Target, profilin from land plants: MSWNAYVDDHLMAPFATGDTLTAAGIIGIDDQAMWAYSSKFPEMKPQEVKDIINAFEDSGPLAEKGLFLGGVKYLVVQGDPGVVIRGKKTQGGVTIKKTNMCLIIGLYDDPVTGGQCNSVVEKIGDYLCEQGF

Starting binder, a nanobody: QVQLQESGGGLVEAGGSLRLSCLGSGLASSFRAVGWFRQAPGKEREFVASIGLVRGRTNYADSVKGRFTISRDNAKNTVYLQMSSLKPEDTAVYYCAGPRREFTFVWGQGTQVTVSS

The two are predicted to dock like this:
Amino acid sequence: MSWNAYVDDHLMAPFATGDTLTAAGIIGIDDQAMWAYSSKFPEMKPQEVKDIINAFEDSGPLAEKGLFLGGVKYLVVQGDPGVVIRGKKTQGGVTIKKTNMCLIIGLYDDPVTGGQCNSVVEKIGDYLCEQGF
Amino acid sequence: QVQLQESGGGLVEAGGSLRLSCLGSGLASSFRAVGWFRQAPGKEREFVASIGLVRGRTNYADSVKGRFTISRDNAKNTVYLQMSSLKPEDTAVYYCAGPRREFTFVWGQGTQVTVSS
Repeated sequence: MSWNAYVDDHLMAPFATGDTLTAAGIIGIDDQAMWAYSSKFPEMKPQEVKDIINAFEDSGPLAEKGLFLGGVKYLVVQGDPGVVIRGKKTQGGVTIKKTNMCLIIGLYDDPVTGGQCNSVVEKIGDYLCEQGF
Repeated sequence: QVQLQESGGGLVEAGGSLRLSCLGSGLASSFRAVGWFRQAPGKEREFVASIGLVRGRTNYADSVKGRFTISRDNAKNTVYLQMSSLKPEDTAVYYCAGPRREFTFVWGQGTQVTVSS
């Protein structure tokens, strides 16, 4: 399966409601490069990627200054240290799941809920971890 | 057709050391990262360590931190796992594997490591 298929066929798959995530992407932890992304995924700034990766080791900076993707600010909410970062914005949010080698990212807007986004992002991330990613 | 080949497995006493090698034609140019995994009889395959092939970022499972060191030699298309302070519970088949640039994970065939007490 290609990296694009994880995004297009799994992360962007419709929920039972018929809605989808707004955007999804996969970023390599070492190369800090987009491995795959949906058409509406924001253009990530290099420092945004670095800050996210560092936050899995030390959450303090993002908790203090906020989480940024494509210049959009999210308030960091309770996640799972070293495993999952979750953020909220007005009428939307983001879930970031860390695997051994990459980050799985889902962005959503209302009426998609944070719970729906968490479920699909973390499910795909767990599957990739089981495959060794 | 990129293939990964492990070597360096064998029988070793508890407390001893082994160095595993993972060789792949074009490994440094074709892979984004390479990891070591292990599977003991009757258990699920588990992550041991990984190294990125661009910046060299490493990760280790908690069970091997401080005892195992992963490293790379991009010029030789080889990734190494230096295992030290080996314990009987480290006994397993060790596989190298990693994500390629356009395709999903590629796995080696495995090398047996047996740690006697």

Residues are numbered sequentially along each chain, not by an antibody scheme. The site on profilin combines an aromatic group (Trp3, Tyr6, Trp35, Phe133), an acidic loop (Asp30, Asp31) and a loop carrying Asn100 and Met101. The binder's CDR2 backbone hydrogen-bonds to Asp30, while its CDR3 lies against Trp3 and Phe133. Every structure and binding outcome here is computed, and none is measured.

## Step 1: positions 52 and 101

We begin with p.Gly52His + p.Arg101Phe. The binder's Gly52 only grazes the target's Asp30, and its Arg101 grazes Trp3. Given these changes, the binder is predicted to bind far worse. No reliable pose emerges. Histidine may crowd the acidic loop where glycine fits, but either change could be responsible. The starting design remains the running best.

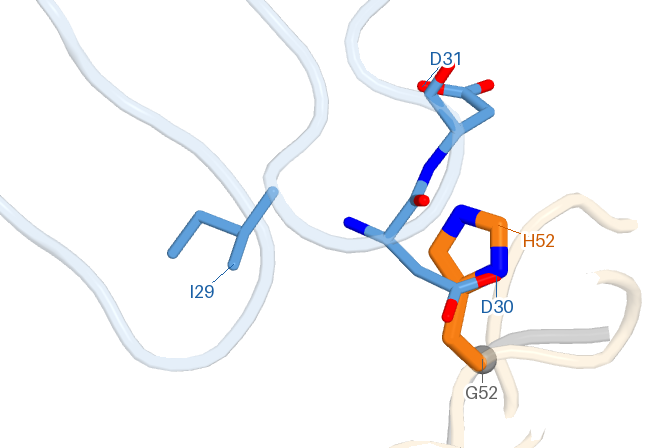
The p.Gly52His variant is laid onto the earlier pose near target Ile29, Asp30 and Asp31, with the old side chain gray, the new one orange and target residues blue. Each close-up shows one of several predicted models, with close polar atoms joined by dashes; only those that persist from model to model count as bonds in the text.

## Step 2: positions 50 and 55

Next is p.Ser50Thr + p.Arg55Tyr. The binder's Ser50 brushes the target's Asn100 and Met101, while Arg55 hydrogen-bonds to Asp30 and Asp31 and rests against Gln32. Introduced into this binder, the pair has little predicted effect on binding. Thr50 meets Met101 and Tyr55 keeps the backbone bond to Asp30. That packing may offset lost hydrogen bonds, including binder Asn59's to target Asn100. Neither change is kept.

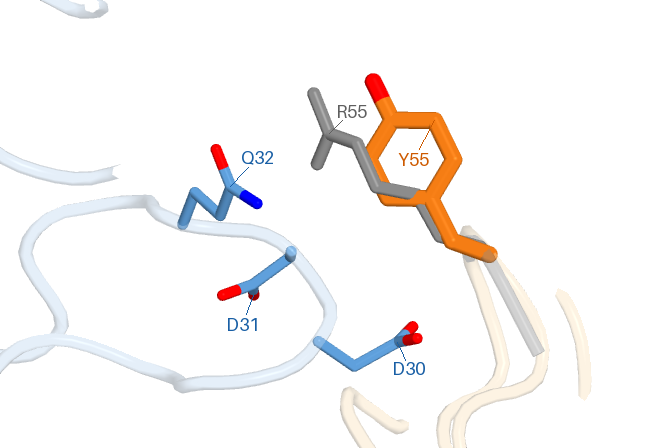
Binder p.Arg55Tyr is shown beside target Asp30, Asp31 and Gln32.

## Step 3: positions 32 and 54

In p.Arg32Tyr + p.Val54Ala, the binder's Arg32 starts out salt-bridged to the target's Asp31 and leaning on Trp35. Val54 touches Asp31 and bonds to Asp30 through its backbone. Predicted affinity afterward stands about level with that of the running best. Tyr32 lies against Trp3 and Trp35, perhaps compensating for the salt bridge, and Ala54 retains valine's contacts. The pair is set aside.

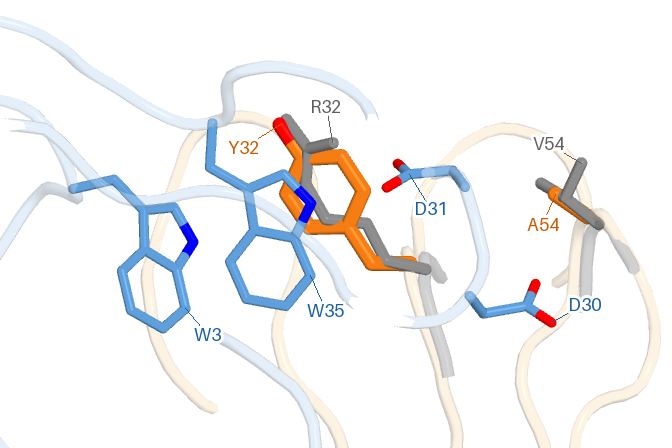
Binder p.Arg32Tyr + p.Val54Ala is shown with target Trp3, Asp30, Asp31 and Trp35.

## Step 4: positions 59 and 105

Now comes p.Asn59Leu + p.Phe105Ala. The binder's Asn59 hydrogen-bonds to the backbone of target Asn100, and Phe105 sits against Phe133. When both changes enter the running best, predicted binding is improved. Leu59 nestles against Asn100, and Ala105 hardly reaches Phe133. Elsewhere, the binder's Glu102 gains a backbone bond with Trp3, which Thr104 now touches too. Removing a bulky ring may let CDR3 settle differently, though neither change is isolated. Both carry forward.

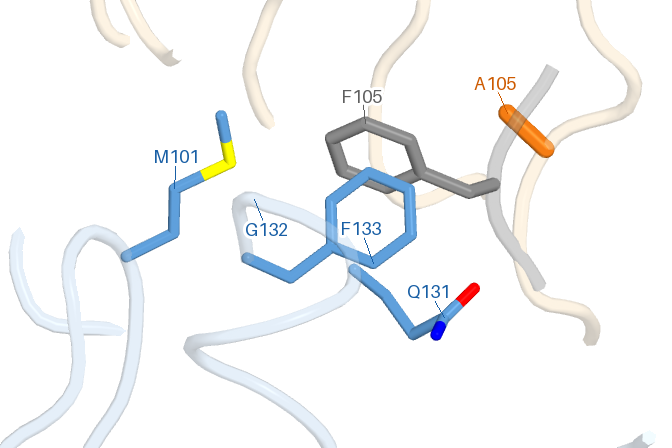
Binder p.Phe105Ala is shown near target Met101, Gln131, Gly132 and Phe133.

## Step 5: position 99

The change p.Pro99Leu replaces a CDR3 proline lodged among the target's Trp3, Trp35, Met101 and Phe133. It is predicted to be strongly unfavorable for binding, and is dropped. The complex has no dependable pose. Leucine is hydrophobic too, so proline's compact shape and restrained backbone probably matter here.

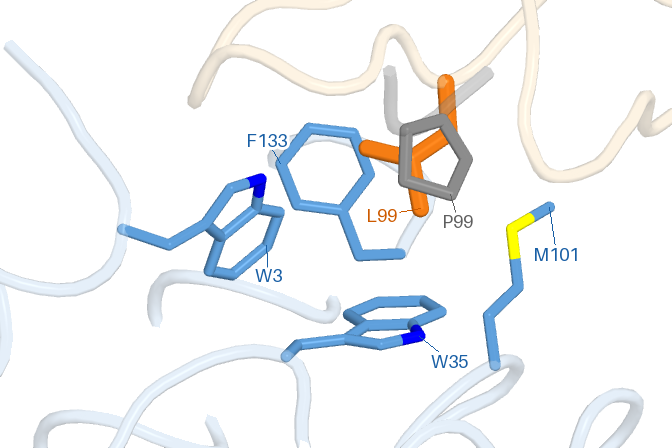
Binder p.Pro99Leu is shown among target Trp3, Trp35, Met101 and Phe133.

## Step 6: positions 50 and 98

With p.Ser50Thr + p.Gly98Ala, two light contacts are in play: binder Ser50 with target Met101, and binder Gly98 with target Phe133. The way I see the prediction, this is a large loss for binding. No convincing pose remains, and neither change stays. Thr50 was tolerated in step 2, so suspicion falls on Ala98, which may lack room or restrict a turn that glycine allows.

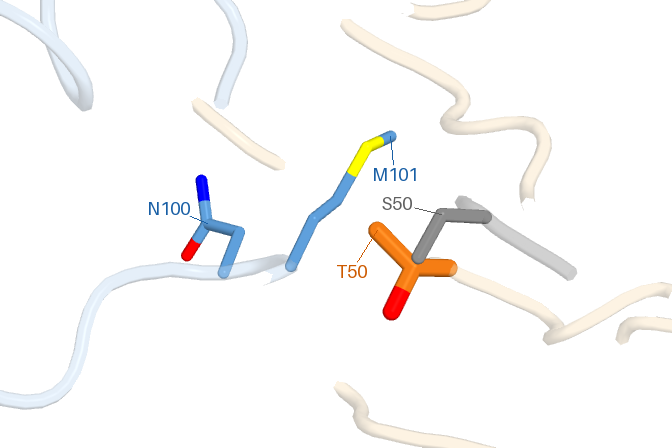
Binder p.Ser50Thr is shown beside target Asn100 and Met101.

## Step 7: position 54

The change p.Val54Ser revisits the valine that touches target Asp31 and bonds to Asp30. Given serine here, the binder is expected to bind much as before. Ser54 makes the same contacts, presumably because the hydrogen bond belongs to the backbone. Valine stays.

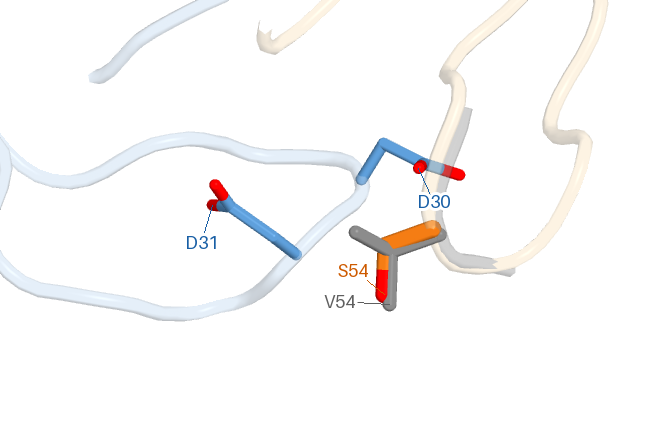
Binder p.Val54Ser is shown beside target Asp30 and Asp31.

## Step 8: position 50

With p.Ser50Asn, the serine skimming target Met101 becomes a larger polar residue. Introduced into this binder, it has essentially no predicted effect on binding. Asn50 makes fuller contact with Met101, but a polar amide probably gains little against methionine. Serine stays.

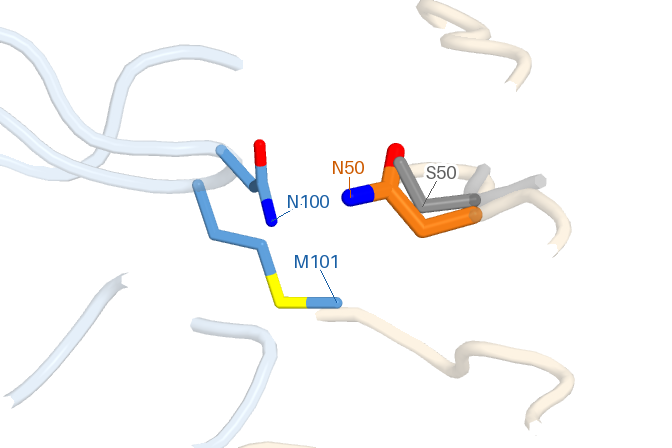
Binder p.Ser50Asn is shown beside target Asn100 and Met101.

## Step 9: positions 56 and 59

In p.Gly56Asn + p.Leu59Gln, the outgoing Gly56 bonds to target Asp30 through its backbone, and Leu59 rests on target Asn100. Modelled affinity stands roughly level with that of the running best. Asn56 preserves the backbone bond, and Gln59 hydrogen-bonds to target Lys98. Losses may cancel that gain: binder Arg57's salt bridge to target Glu57 goes, as do CDR3 contacts with Ser2 and Trp3. Neither change is adopted.

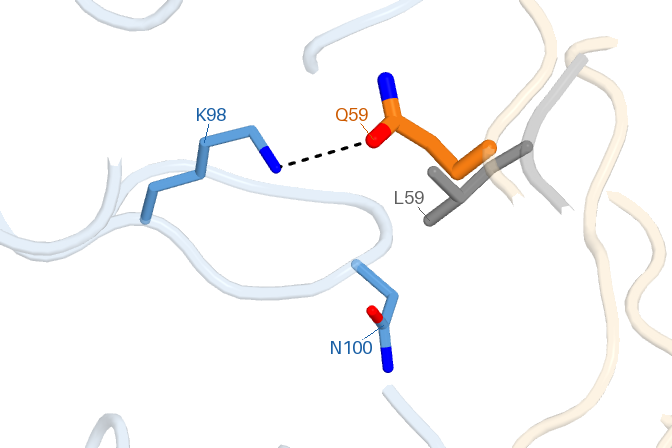
Binder p.Leu59Gln is shown near target Lys98 and Asn100.

## Step 10: positions 57 and 104

Next is p.Arg57Lys + p.Thr104Lys. The binder's Arg57 contacts the target's Ile29 and Asp30 and pairs with Glu57. Thr104 bonds to the backbone of target Met1 and lies against Trp3 and Tyr6. When these changes enter the running best, predicted binding is weakened, so they are discarded. The pose becomes uncertain. A long, charged lysine may fit poorly in threonine's aromatic niche, although the change at 57 could also contribute.

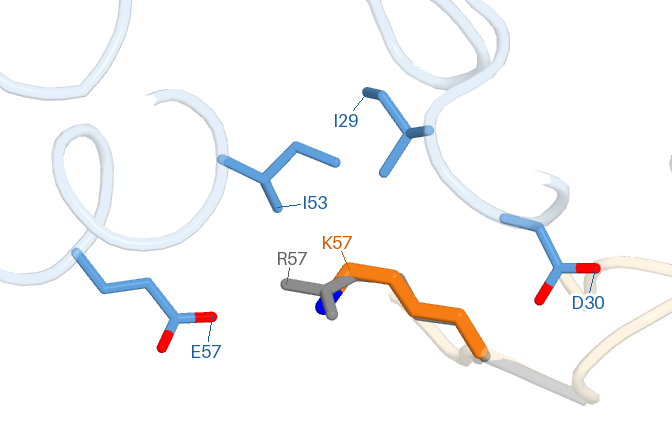
Binder p.Arg57Lys is shown near target Ile29, Asp30, Ile53 and Glu57.

## Step 11: position 100

The change p.Arg100Ser shortens a CDR3 residue whose backbone hydrogen-bonds to target Trp3. It is predicted to be favorable for binding, and joins the running best. Ser100 keeps that bond, so the arginine side chain seems dispensable. Elsewhere, binder Phe37 reaches target Phe133. Binder Arg57 trades its salt bridge for a bond to target Asn100's backbone, and comes near the like-charged Lys98. These mixed shifts do not clearly explain the gain.

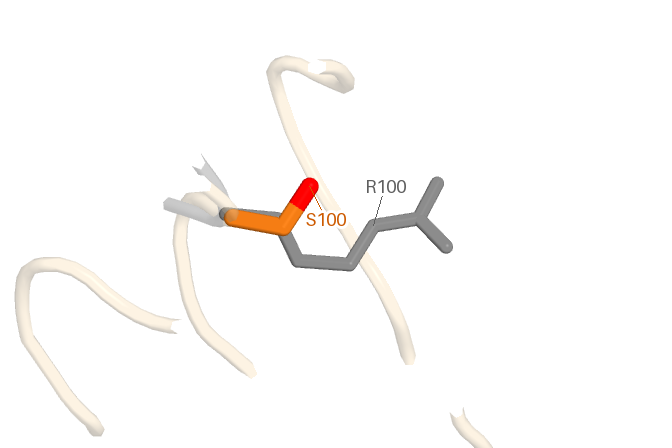
Binder p.Arg100Ser is shown, with no target residue close enough to draw.

## Step 12: positions 32 and 105

Now we try p.Arg32Tyr + p.Ala105Phe. The binder's Arg32 still engages target Asp31 and Trp35, and Ala105 now rests on Phe133. As I read the prediction, this is a large loss for binding. No trustworthy pose is found, and the pair is dropped. Tyr32 and Phe105 coexisted in step 3, so the trouble probably depends on changes made since. Perhaps CDR3 no longer has room for the ring.

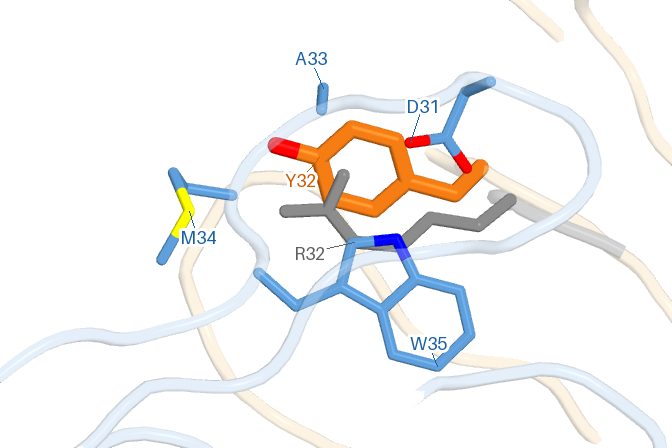
Binder p.Arg32Tyr is shown near target Asp31, Ala33, Met34 and Trp35.

## Step 13: positions 32 and 103

In p.Arg32Tyr + p.Phe103Ile, the same arginine, bridging to Asp31 and touching Trp35, is replaced along with Phe103, whose backbone bonds to target Trp3. Given this pair, the binder is predicted to bind better. Tyr32 lies against Trp35, Ile103 only skims Met1 and Trp3, and binder Pro99 loses touch with Phe133. Aromatic packing may help, but the contacts do not settle which change deserves credit. Both carry forward, and Tyr32's acceptability here points to Phe105 as the likelier problem in step 12.

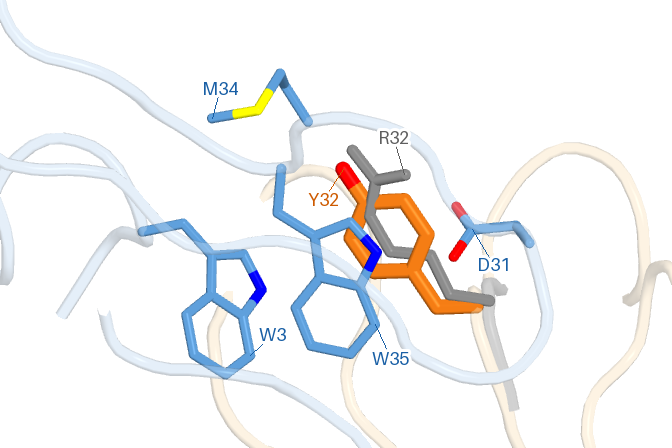
Binder p.Arg32Tyr is shown near target Trp3, Asp31, Met34 and Trp35.

## Step 14: positions 54 and 102

Next is p.Val54Phe + p.Glu102Gly. The binder's Val54 contacts target Asp30 and Asp31, while Glu102 just brushes Met1 and Ser2. Introduced together, the changes have little predicted effect on binding and are not kept. Phe54 repeats valine's contacts, and Gly102 grazes Ser2. With alanine, serine and phenylalanine all tolerated, position 54 appears to work mainly through its backbone.

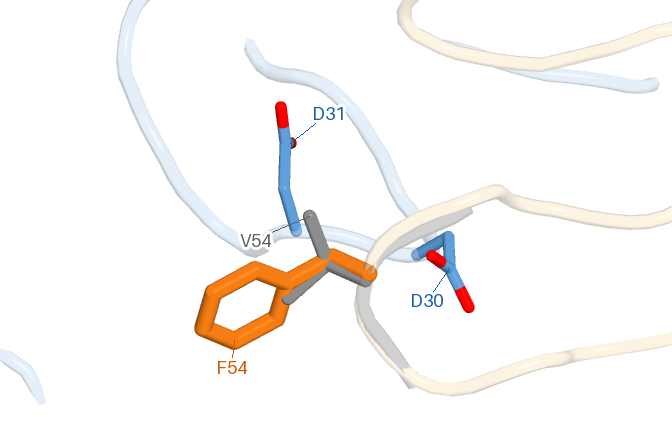
Binder p.Val54Phe is shown beside target Asp30 and Asp31.

## Step 15: positions 55 and 99

In p.Arg55Lys + p.Pro99Arg, the outgoing Arg55 hydrogen-bonds to the target's acidic loop, and Pro99 sits among Trp3, Trp35 and Met101. Predicted affinity stands far below that of the running best. No credible pose survives, and the pair is rejected. Position 55 accepted tyrosine, whereas replacing Pro99 alone was damaging, so a large, charged residue at 99 is the likelier cause.

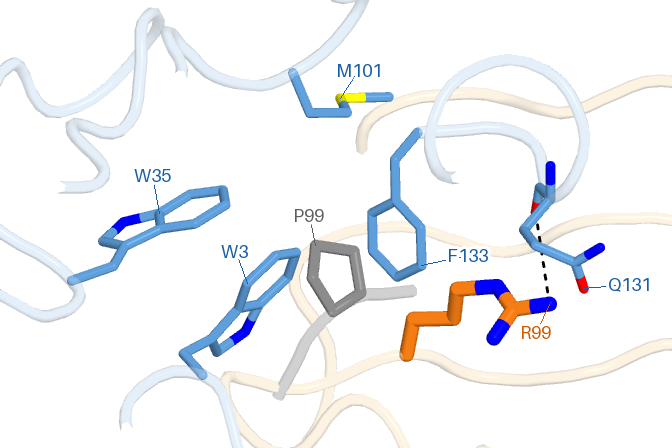
Binder p.Pro99Arg is shown among target Trp3, Trp35, Met101, Gln131 and Phe133.

## What this target wants

The overall best comes from step 13 and carries p.Arg32Tyr + p.Asn59Leu + p.Arg100Ser + p.Phe103Ile + p.Phe105Ala. It is predicted to bind far better than the start, with a confidently modelled interface.

Final binder: QVQLQESGGGLVEAGGSLRLSCLGSGLASSFYAVGWFRQAPGKEREFVASIGLVRGRTLYADSVKGRFTISRDNAKNTVYLQMSSLKPEDTAVYYCAGPSREITAVWGQGTQVTVSS

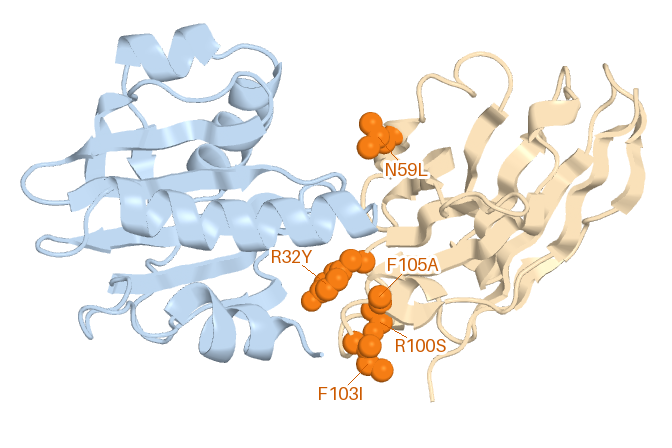
The final complex shows the target in pale blue, the binder in pale orange and the side chains that differ from the start as orange spheres.

The predictions favor a binder whose CDR2 backbone, from 53 to 57, wraps the target's Asp30. Side chains at 54 to 56 have some latitude. Leu59 suits the target's Asn100, and Tyr32 suits Trp35, though both arrived with partner changes.

Against the target's aromatic group, the predictions favor a compact CDR3: proline at 99, serine rather than arginine at 100, threonine at 104 and alanine at 105. Framework Phe37 and Trp107 supply the larger rings against target Phe133. The salt bridges to Asp31 and Glu57 appear expendable.

The clearest thing to avoid is replacing Pro99. Paired changes also argue, less firmly, against enlarging Gly52 or Gly98, placing lysine at 57 or 104, and restoring phenylalanine at 105.